Editing a helical minibinder against a DUF3703 protein

The starting design is a three-helix minibinder of 84 residues that lies against a largely hydrophobic, helical surface of a DUF3703 domain-containing protein from Gammaproteobacteria. All structures and outcomes here come from comparing computer predictions, and none is measured.

Target: MNFTQAAKPYVEEKLRDAQHAFTNQDEETEFKALEDAHVIGQHSTFHHTRVHYEMLKFGLKRKDTKEVFGQLFRLIGAVTKTAVGLLPEGNTGGANVSPFKPIPLSPANKVILDKIKHAQS

Starting design: MSLKEMLKEIQKLIAKYGPEVAKLIMKDAPLEDIFKAIEQFVEDVEKVFEKADNLNDKEKFIADFLKEMIKFVKSLIEIYKASQ

Co-folded model of the target and the binder:
Amino acid sequence: MNFTQAAKPYVEEKLRDAQHAFTNQDEETEFKALEDAHVIGQHSTFHHTRVHYEMLKFGLKRKDTKEVFGQLFRLIGAVTKTAVGLLPEGNTGGANVSPFKPIPLSPANKVILDKIKHAQS
Amino acid sequence: MSLKEMLKEIQKLIAKYGPEVAKLIMKDAPLEDIFKAIEQFVEDVEKVFEKADNLNDKEKFIADFLKEMIKFVKSLIEIYKASQ
Repeated sequence: MNFTQAAKPYVEEKLRDAQHAFTNQDEETEFKALEDAHVIGQHSTFHHTRVHYEMLKFGLKRKDTKEVFGQLFRLIGAVTKTAVGLLPEGNTGGANVSPFKPIPLSPANKVILDKIKHAQS
Repeated sequence: MSLKEMLKEIQKLIAKYGPEVAKLIMKDAPLEDIFKAIEQFVEDVEKVFEKADNLNDKEKFIADFLKEMIKFVKSLIEIYKASQ
């Protein structure tokens, strides 16, 4: 099972958490869940692109113009990285080509990433 | 320029402009400053698209999708400016 497949249930859980927080009008919890989805899914170019698309929708729902344009910029980056991964291999270790902003791992996210690593074996 | 080379050039442009855009948003800078940074990025990406060569159908679809994303960003900036 590759990383994208192994991470799918955990990324989707965080996306469901974000939707639940949205229905409760809790934007802080909603965005935190999207941040967790990003941490969990960022090594999959597919999940990474999807999470930035969800963050773009978050900005649009809040009518937060700065967030919208920031996420459009990030979405272009993610789609470009995903598209490199769709082409014949070579130097497509995508995540290692561009520096990632450091994101502190919560203990819960570390457990999830460990489970994903075990599911890949 | 092949699609693979174009995508790598765009990734370099993301790395060049990304920290500045993120910094401006984090400090709640005026939208004009954020737009200026994004417009410079868009202009440089457009130059990359002008160099496309010998793309197969799958590669052309990917390139065209990215071009449409860039056009969408430009249009949104212009719509916002016109509404001011």

The binder's first helix runs along the target from Leu87 to Phe73. Its second covers target Phe69 and Phe73, and its third meets target Phe69, Leu72 and Val79. In a loop, binder Asp28 forms a salt bridge with target Lys66. Each variant edits the reference, the best binder so far, and is compared with it.

What happens with Val21→Ala/Ile25→Arg/Leu76→Met? By the model, binding becomes far less likely. In the reference, Val21 rests on target Phe73 and Leu76 on target Phe69, while Ile25 grazes target Lys66. Alanine offers less surface and arginine might repel the lysine, but the variant has no reliable pose to check.

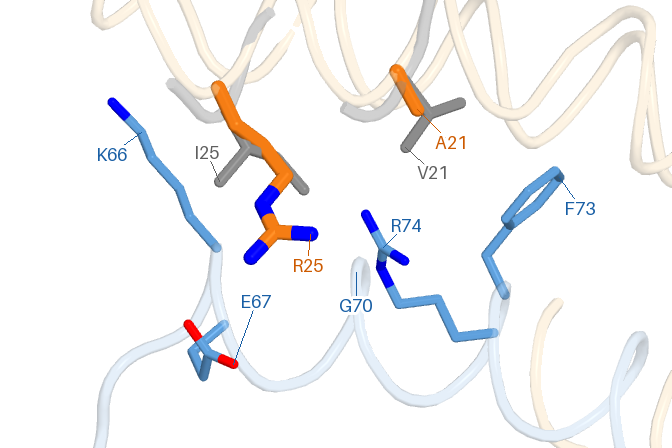
Ile25→Arg/Val21→Ala overlaid on the reference pose near target Lys66 and Phe73, with old side chains gray, new ones orange and target residues blue. Dashes in these pictures mark polar contacts in a single prediction; a bond that most other predictions lack is treated as absent in the text.

How does Lys8→Glu/Asp28→Pro/Phe41→Leu fare? It is much less likely to bind, by the model, which cannot place it with confidence. Proline cannot keep Asp28's salt bridge to target Lys66, and leucine lacks the ring that Phe41 lays against target Phe73 and Ile76. Either loss could matter.

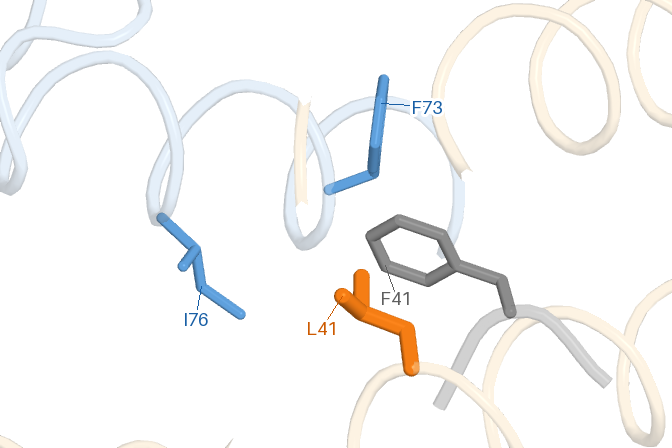
Phe41→Leu beside target Phe73 and Ile76.

What about Lys8→Asn/Ile38→Thr/Tyr80→Phe? The model finds this variant far more likely to bind, and it becomes the reference. Tyr80, on the third helix, has no steady partner, whereas Phe80 nestles among target Leu60, Lys63, Thr65, Val68 and Phe69. Shedding the hydroxyl plausibly makes the ring easier to bury. Yet Thr38 also adds target Phe73 to its Phe69 contact, and Asn8 gives up a faint touch on target Asn91, so no single edit can take the credit.

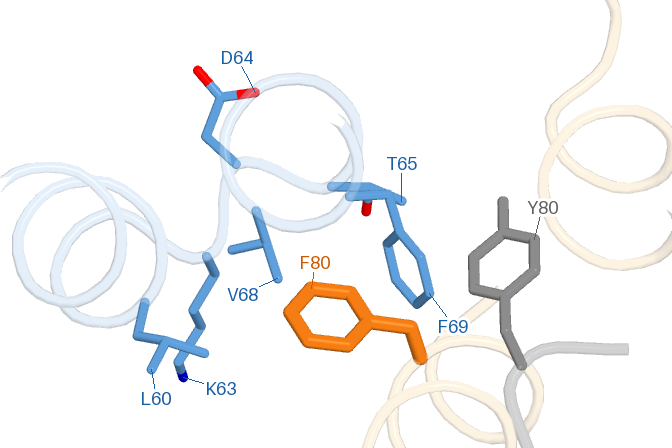
Tyr80→Phe with target Leu60, Lys63, Thr65, Val68 and Phe69.

Where does Leu7→Phe/Phe65→Leu/Phe80→Trp lead? Predicted binding is far less likely, and no dependable pose emerges. Leu7 sits on target Thr80, Ala83 and Val84 in the reference, and Phe65 only brushes target Val79. Tryptophan may be too bulky for the site that holds Phe80.

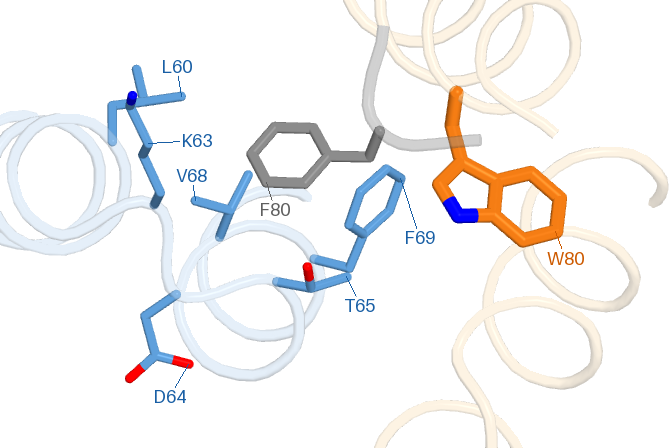
Phe80→Trp overlaid on the reference pose near target Leu60, Val68 and Phe69.

What does Asp28→Glu/Phe41→Leu/Asn56→Gln do? It leaves the design much less likely to bind, by the model, and its placement uncertain. Glutamate retains the charge that pairs with target Lys66, and Asn56 has no steady contact to lose. Suspicion therefore falls on removing the Phe41 ring.

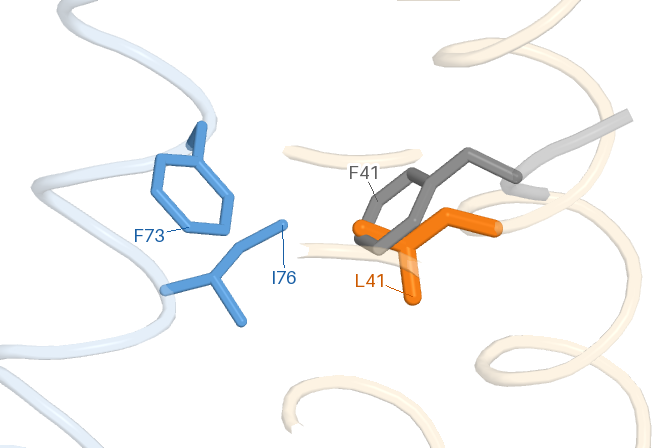
Phe41→Leu next to target Phe73 and Ile76.

And Leu3→Tyr/Ile25→Ala/Phe41→Trp? The model rates binding far less likely and settles on no pose. In the reference, Leu3 touches target Leu87 and Ile25 leans on target Lys66. Both contacts could suffer, and tryptophan, though aromatic, may not fit where Phe41 does.

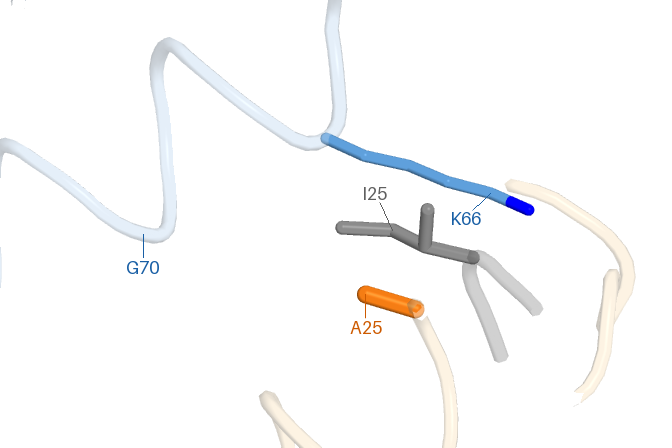
Ile25→Ala near target Lys66 and Gly70.

How does Val21→Met/Phe41→Ile/Phe80→His compare? This variant is far less likely to bind, by the model, and has no trustworthy pose. Val21 and Phe41 both meet target Phe73, so the packing around that ring may be upset, while histidine brings polarity to Phe80's mostly nonpolar site.

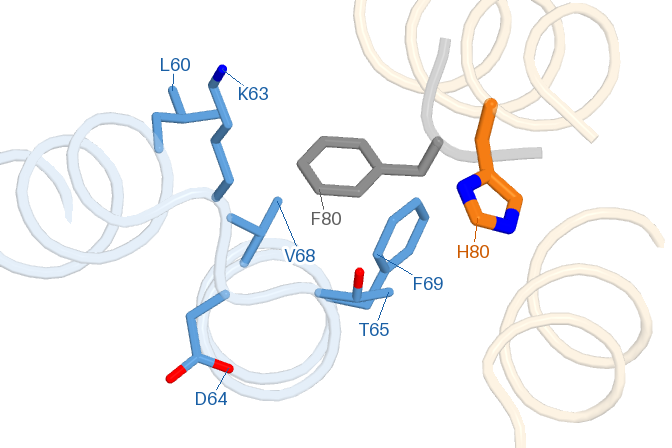
Phe80→His overlaid on the reference pose near target Leu60, Thr65 and Phe69.

What follows from Ile14→Val/Ala22→Asp/Ser83→Leu? Binding is more likely, by the model, and these edits pass into the reference. Where Ala22 has no steady partner, Asp22 forms a salt bridge with target Arg74. Val14 keeps target Ile76 and Gly77 and trades Phe73 for Phe100, while nearby binder Ala15 and Pro19 gain target Pro99. Leu83 makes no lasting contact, so the benefit probably comes from the first helix.

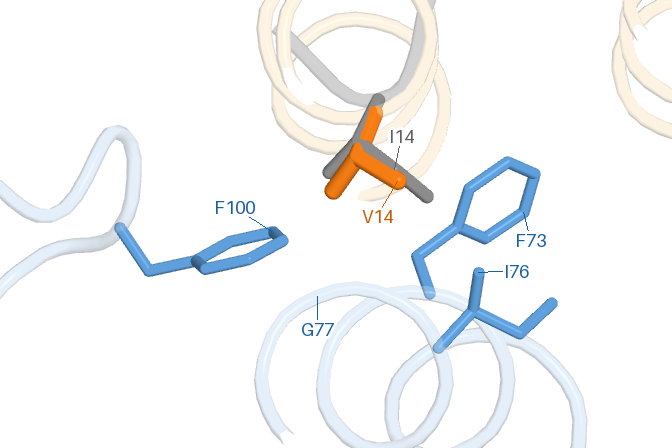
Ile14→Val among target Phe73, Ile76, Gly77 and Phe100.

What is the effect of Gln11→Val/Ile25→Leu/Val73→Ile? The model makes binding much less likely. Each position keeps its partners, with Val11 adding target Lys81 and Ile73 adding target Ile76. Binder Leu31 and Phe35 lose target Lys66 and Thr65 respectively, but the contacts do not explain so large a drop.

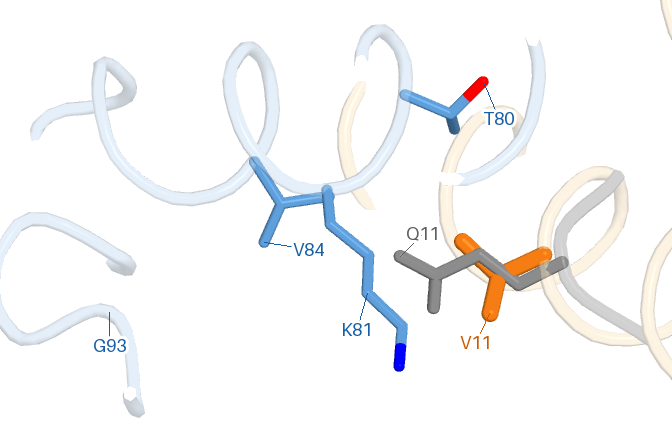
Gln11→Val near target Thr80, Lys81 and Val84.

How about Leu7→Phe/Ala15→Gln/Met69→Lys? By the model, it is far less likely to bind. Phe7 keeps leucine's partners, but Gln15 lets go of target Pro99, and Lys69 loses methionine's hold on target Leu75, Ile76 and Val79. A charge probably suits that greasy patch poorly.

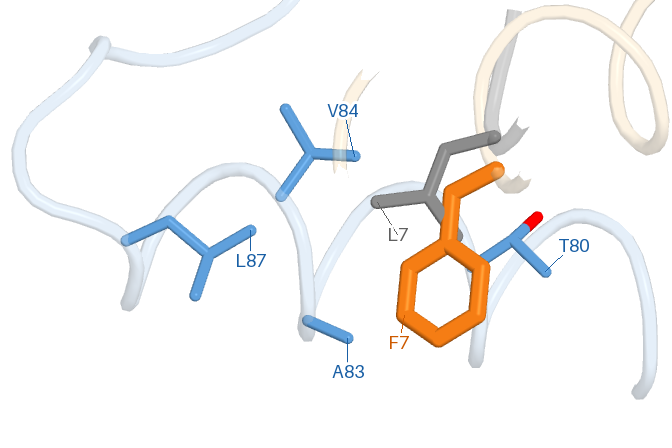
Leu7→Phe beside target Thr80, Ala83 and Val84.

What comes of Tyr17→Met/Val21→Tyr/Phe41→Ile? The predicted chance of binding falls sharply, and the pose is unresolved. All the replaced residues touch target Phe73, so reshaping them together may dismantle the cradle around its ring.

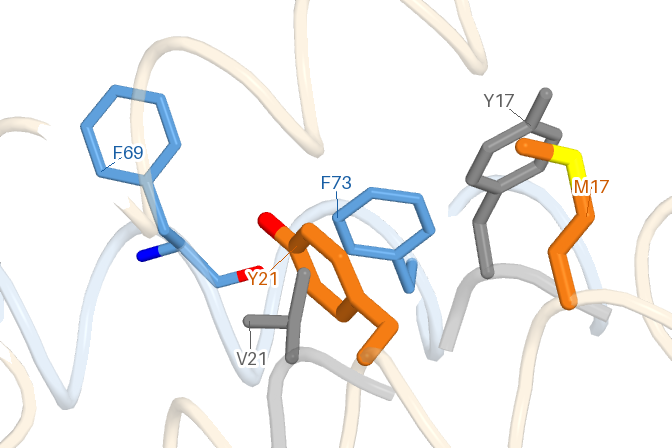
Val21→Tyr/Tyr17→Met overlaid on the reference pose near target Phe69 and Phe73.

And Lys4→Met/Gln11→Ile/Phe41→Val? The model judges binding far less likely and offers no firm placement. In the reference, Lys4 lies on target Leu87 and Gln11 on target Thr80. Valine may be too short to span target Phe73 and Ile76 as Phe41 does, though the other edits could contribute.

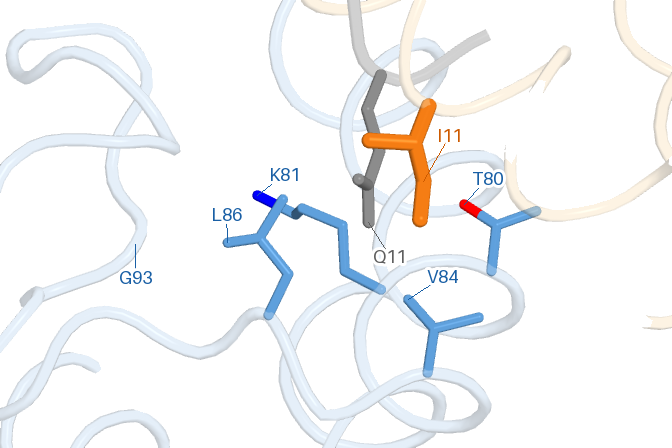
Gln11→Ile near target Thr80, Lys81 and Val84.

What changes with Asp22→Trp/Leu31→Gln/Ile62→Val? The design is much less likely to bind, by the model. Trp22 spreads over target Gly70, Arg74, Ala95 and Pro99 but forfeits the salt bridge. Gln31 hydrogen-bonds to target Thr65 while leaving Lys66, and Val62 loses only glancing contacts. Binder Leu7 also comes off target Ala83 and Val84, suggesting that the first helix shifts.

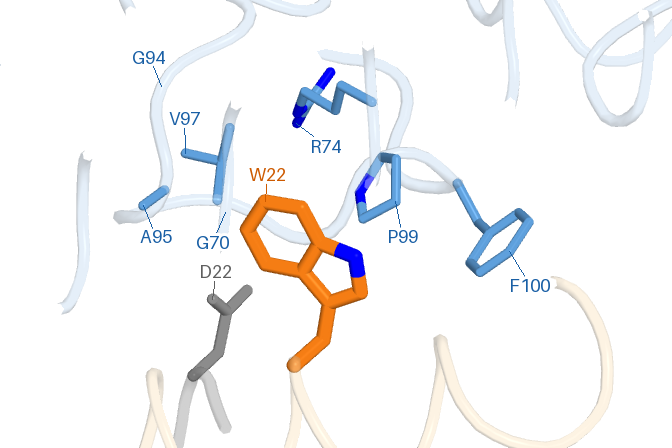
Asp22→Trp with target Gly70, Arg74, Ala95 and Pro99.

Where does Pro19→Val/Phe65→Met/Phe80→Ile land? It is less likely to bind, according to the model. Val19 still meets target Pro99, but Met65 loses target Val79. Ile80 retains only target Thr65 and Phe69, apparently lacking the ring's reach.

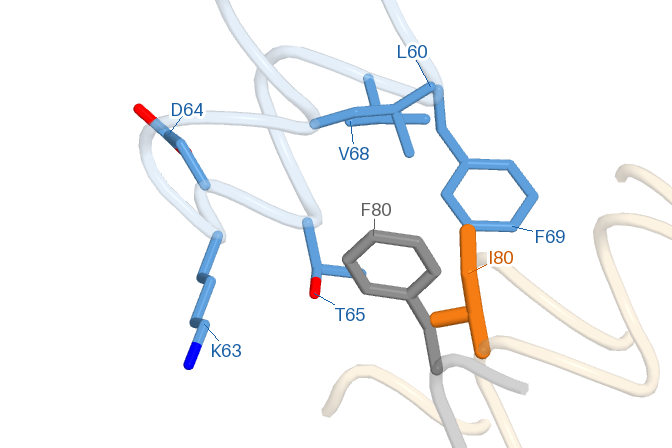
Phe80→Ile near target Leu60, Thr65, Val68 and Phe69.

What of Ile25→Tyr/Leu76→His/Phe80→Leu? Modelled binding is far less likely, with no convincing pose. In the reference, Leu76 lies against target Leu60 and Leu72, where polar histidine may be unwelcome. Leucine could also underfill Phe80's site, and Tyr25 could crowd target Lys66.

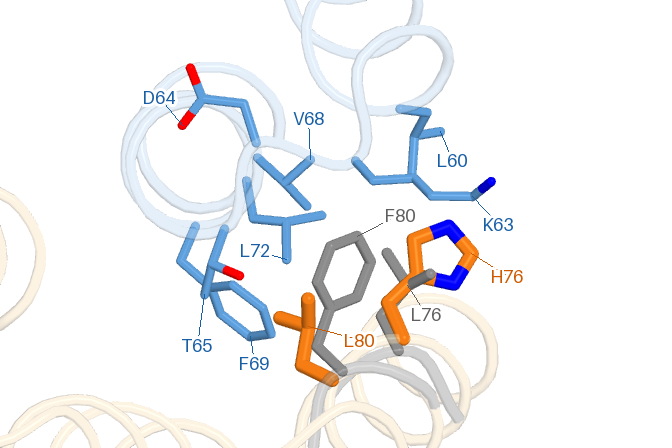
Phe80→Leu/Leu76→His overlaid on the reference pose near target Leu60, Phe69 and Leu72.

How does Leu7→Val/Ile77→Val/Phe80→His turn out? The model considers it less likely to bind. Val77 preserves the contact with target Phe69, but Val7 no longer reaches target Ala83, and His80 loses target Leu60, Lys63 and Val68. Thinner packing at both ends of the interface is a plausible cause.

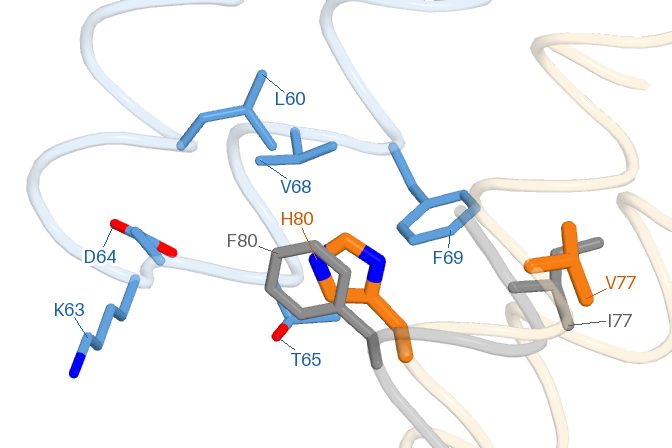
Phe80→His/Ile77→Val beside target Leu60, Thr65 and Phe69.

What happens with Lys4→Leu/Met69→Leu/Ile77→Val? Binding is about as likely as before, by the model, so the reference stays. Leu4 adds target Val84 and Glu89, Leu69 keeps target Ile76 and Val79 but drops Leu75, and Val77 stays on target Phe69. Binder Gln11 loses target Thr80. The gains and losses may cancel.

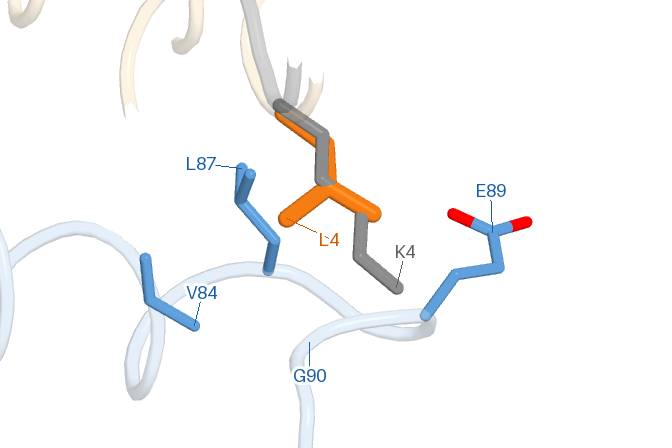
Lys4→Leu near target Val84, Leu87 and Glu89.

The best design overall combines Lys8→Asn/Ile38→Thr/Tyr80→Phe with Ile14→Val/Ala22→Asp/Ser83→Leu. By the model, it is far more likely to bind than the start, and its interface is confidently predicted.

Final design: MSLKEMLNEIQKLVAKYGPEVDKLIMKDAPLEDIFKATEQFVEDVEKVFEKADNLNDKEKFIADFLKEMIKFVKSLIEIFKALQ

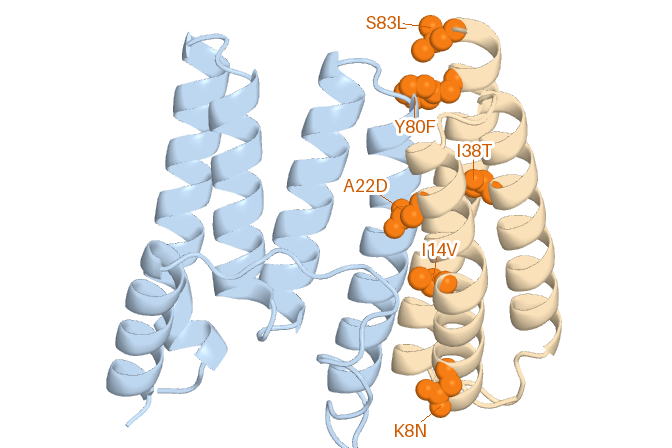
The whole final complex, with the target pale blue, the binder pale orange and side chains that differ from the start as orange spheres.

So what does this target want? The predictions favor close nonpolar packing along its helical face. Binder Phe80 reaches across the patch around target Leu60, Val68 and Phe69, and designs with tyrosine, tryptophan, histidine, isoleucine or leucine there all fare worse. Binder Phe41 joins Tyr17 and Val21 around target Phe73, and every variant replacing it loses a reliable pose. Binder Leu7, Val14, Leu76 and a nonpolar residue at 69, methionine or perhaps leucine, extend the packing.

At the edges, the predictions favor acidic partners for the target's Arg74 and Lys66, supplied by binder Asp22 and Asp28. They argue against removing those salt bridges, resizing Phe41 or Phe80, or putting charged or polar side chains at binder positions 69 and 76. Because the edits come in groups, each of these preferences remains an inference.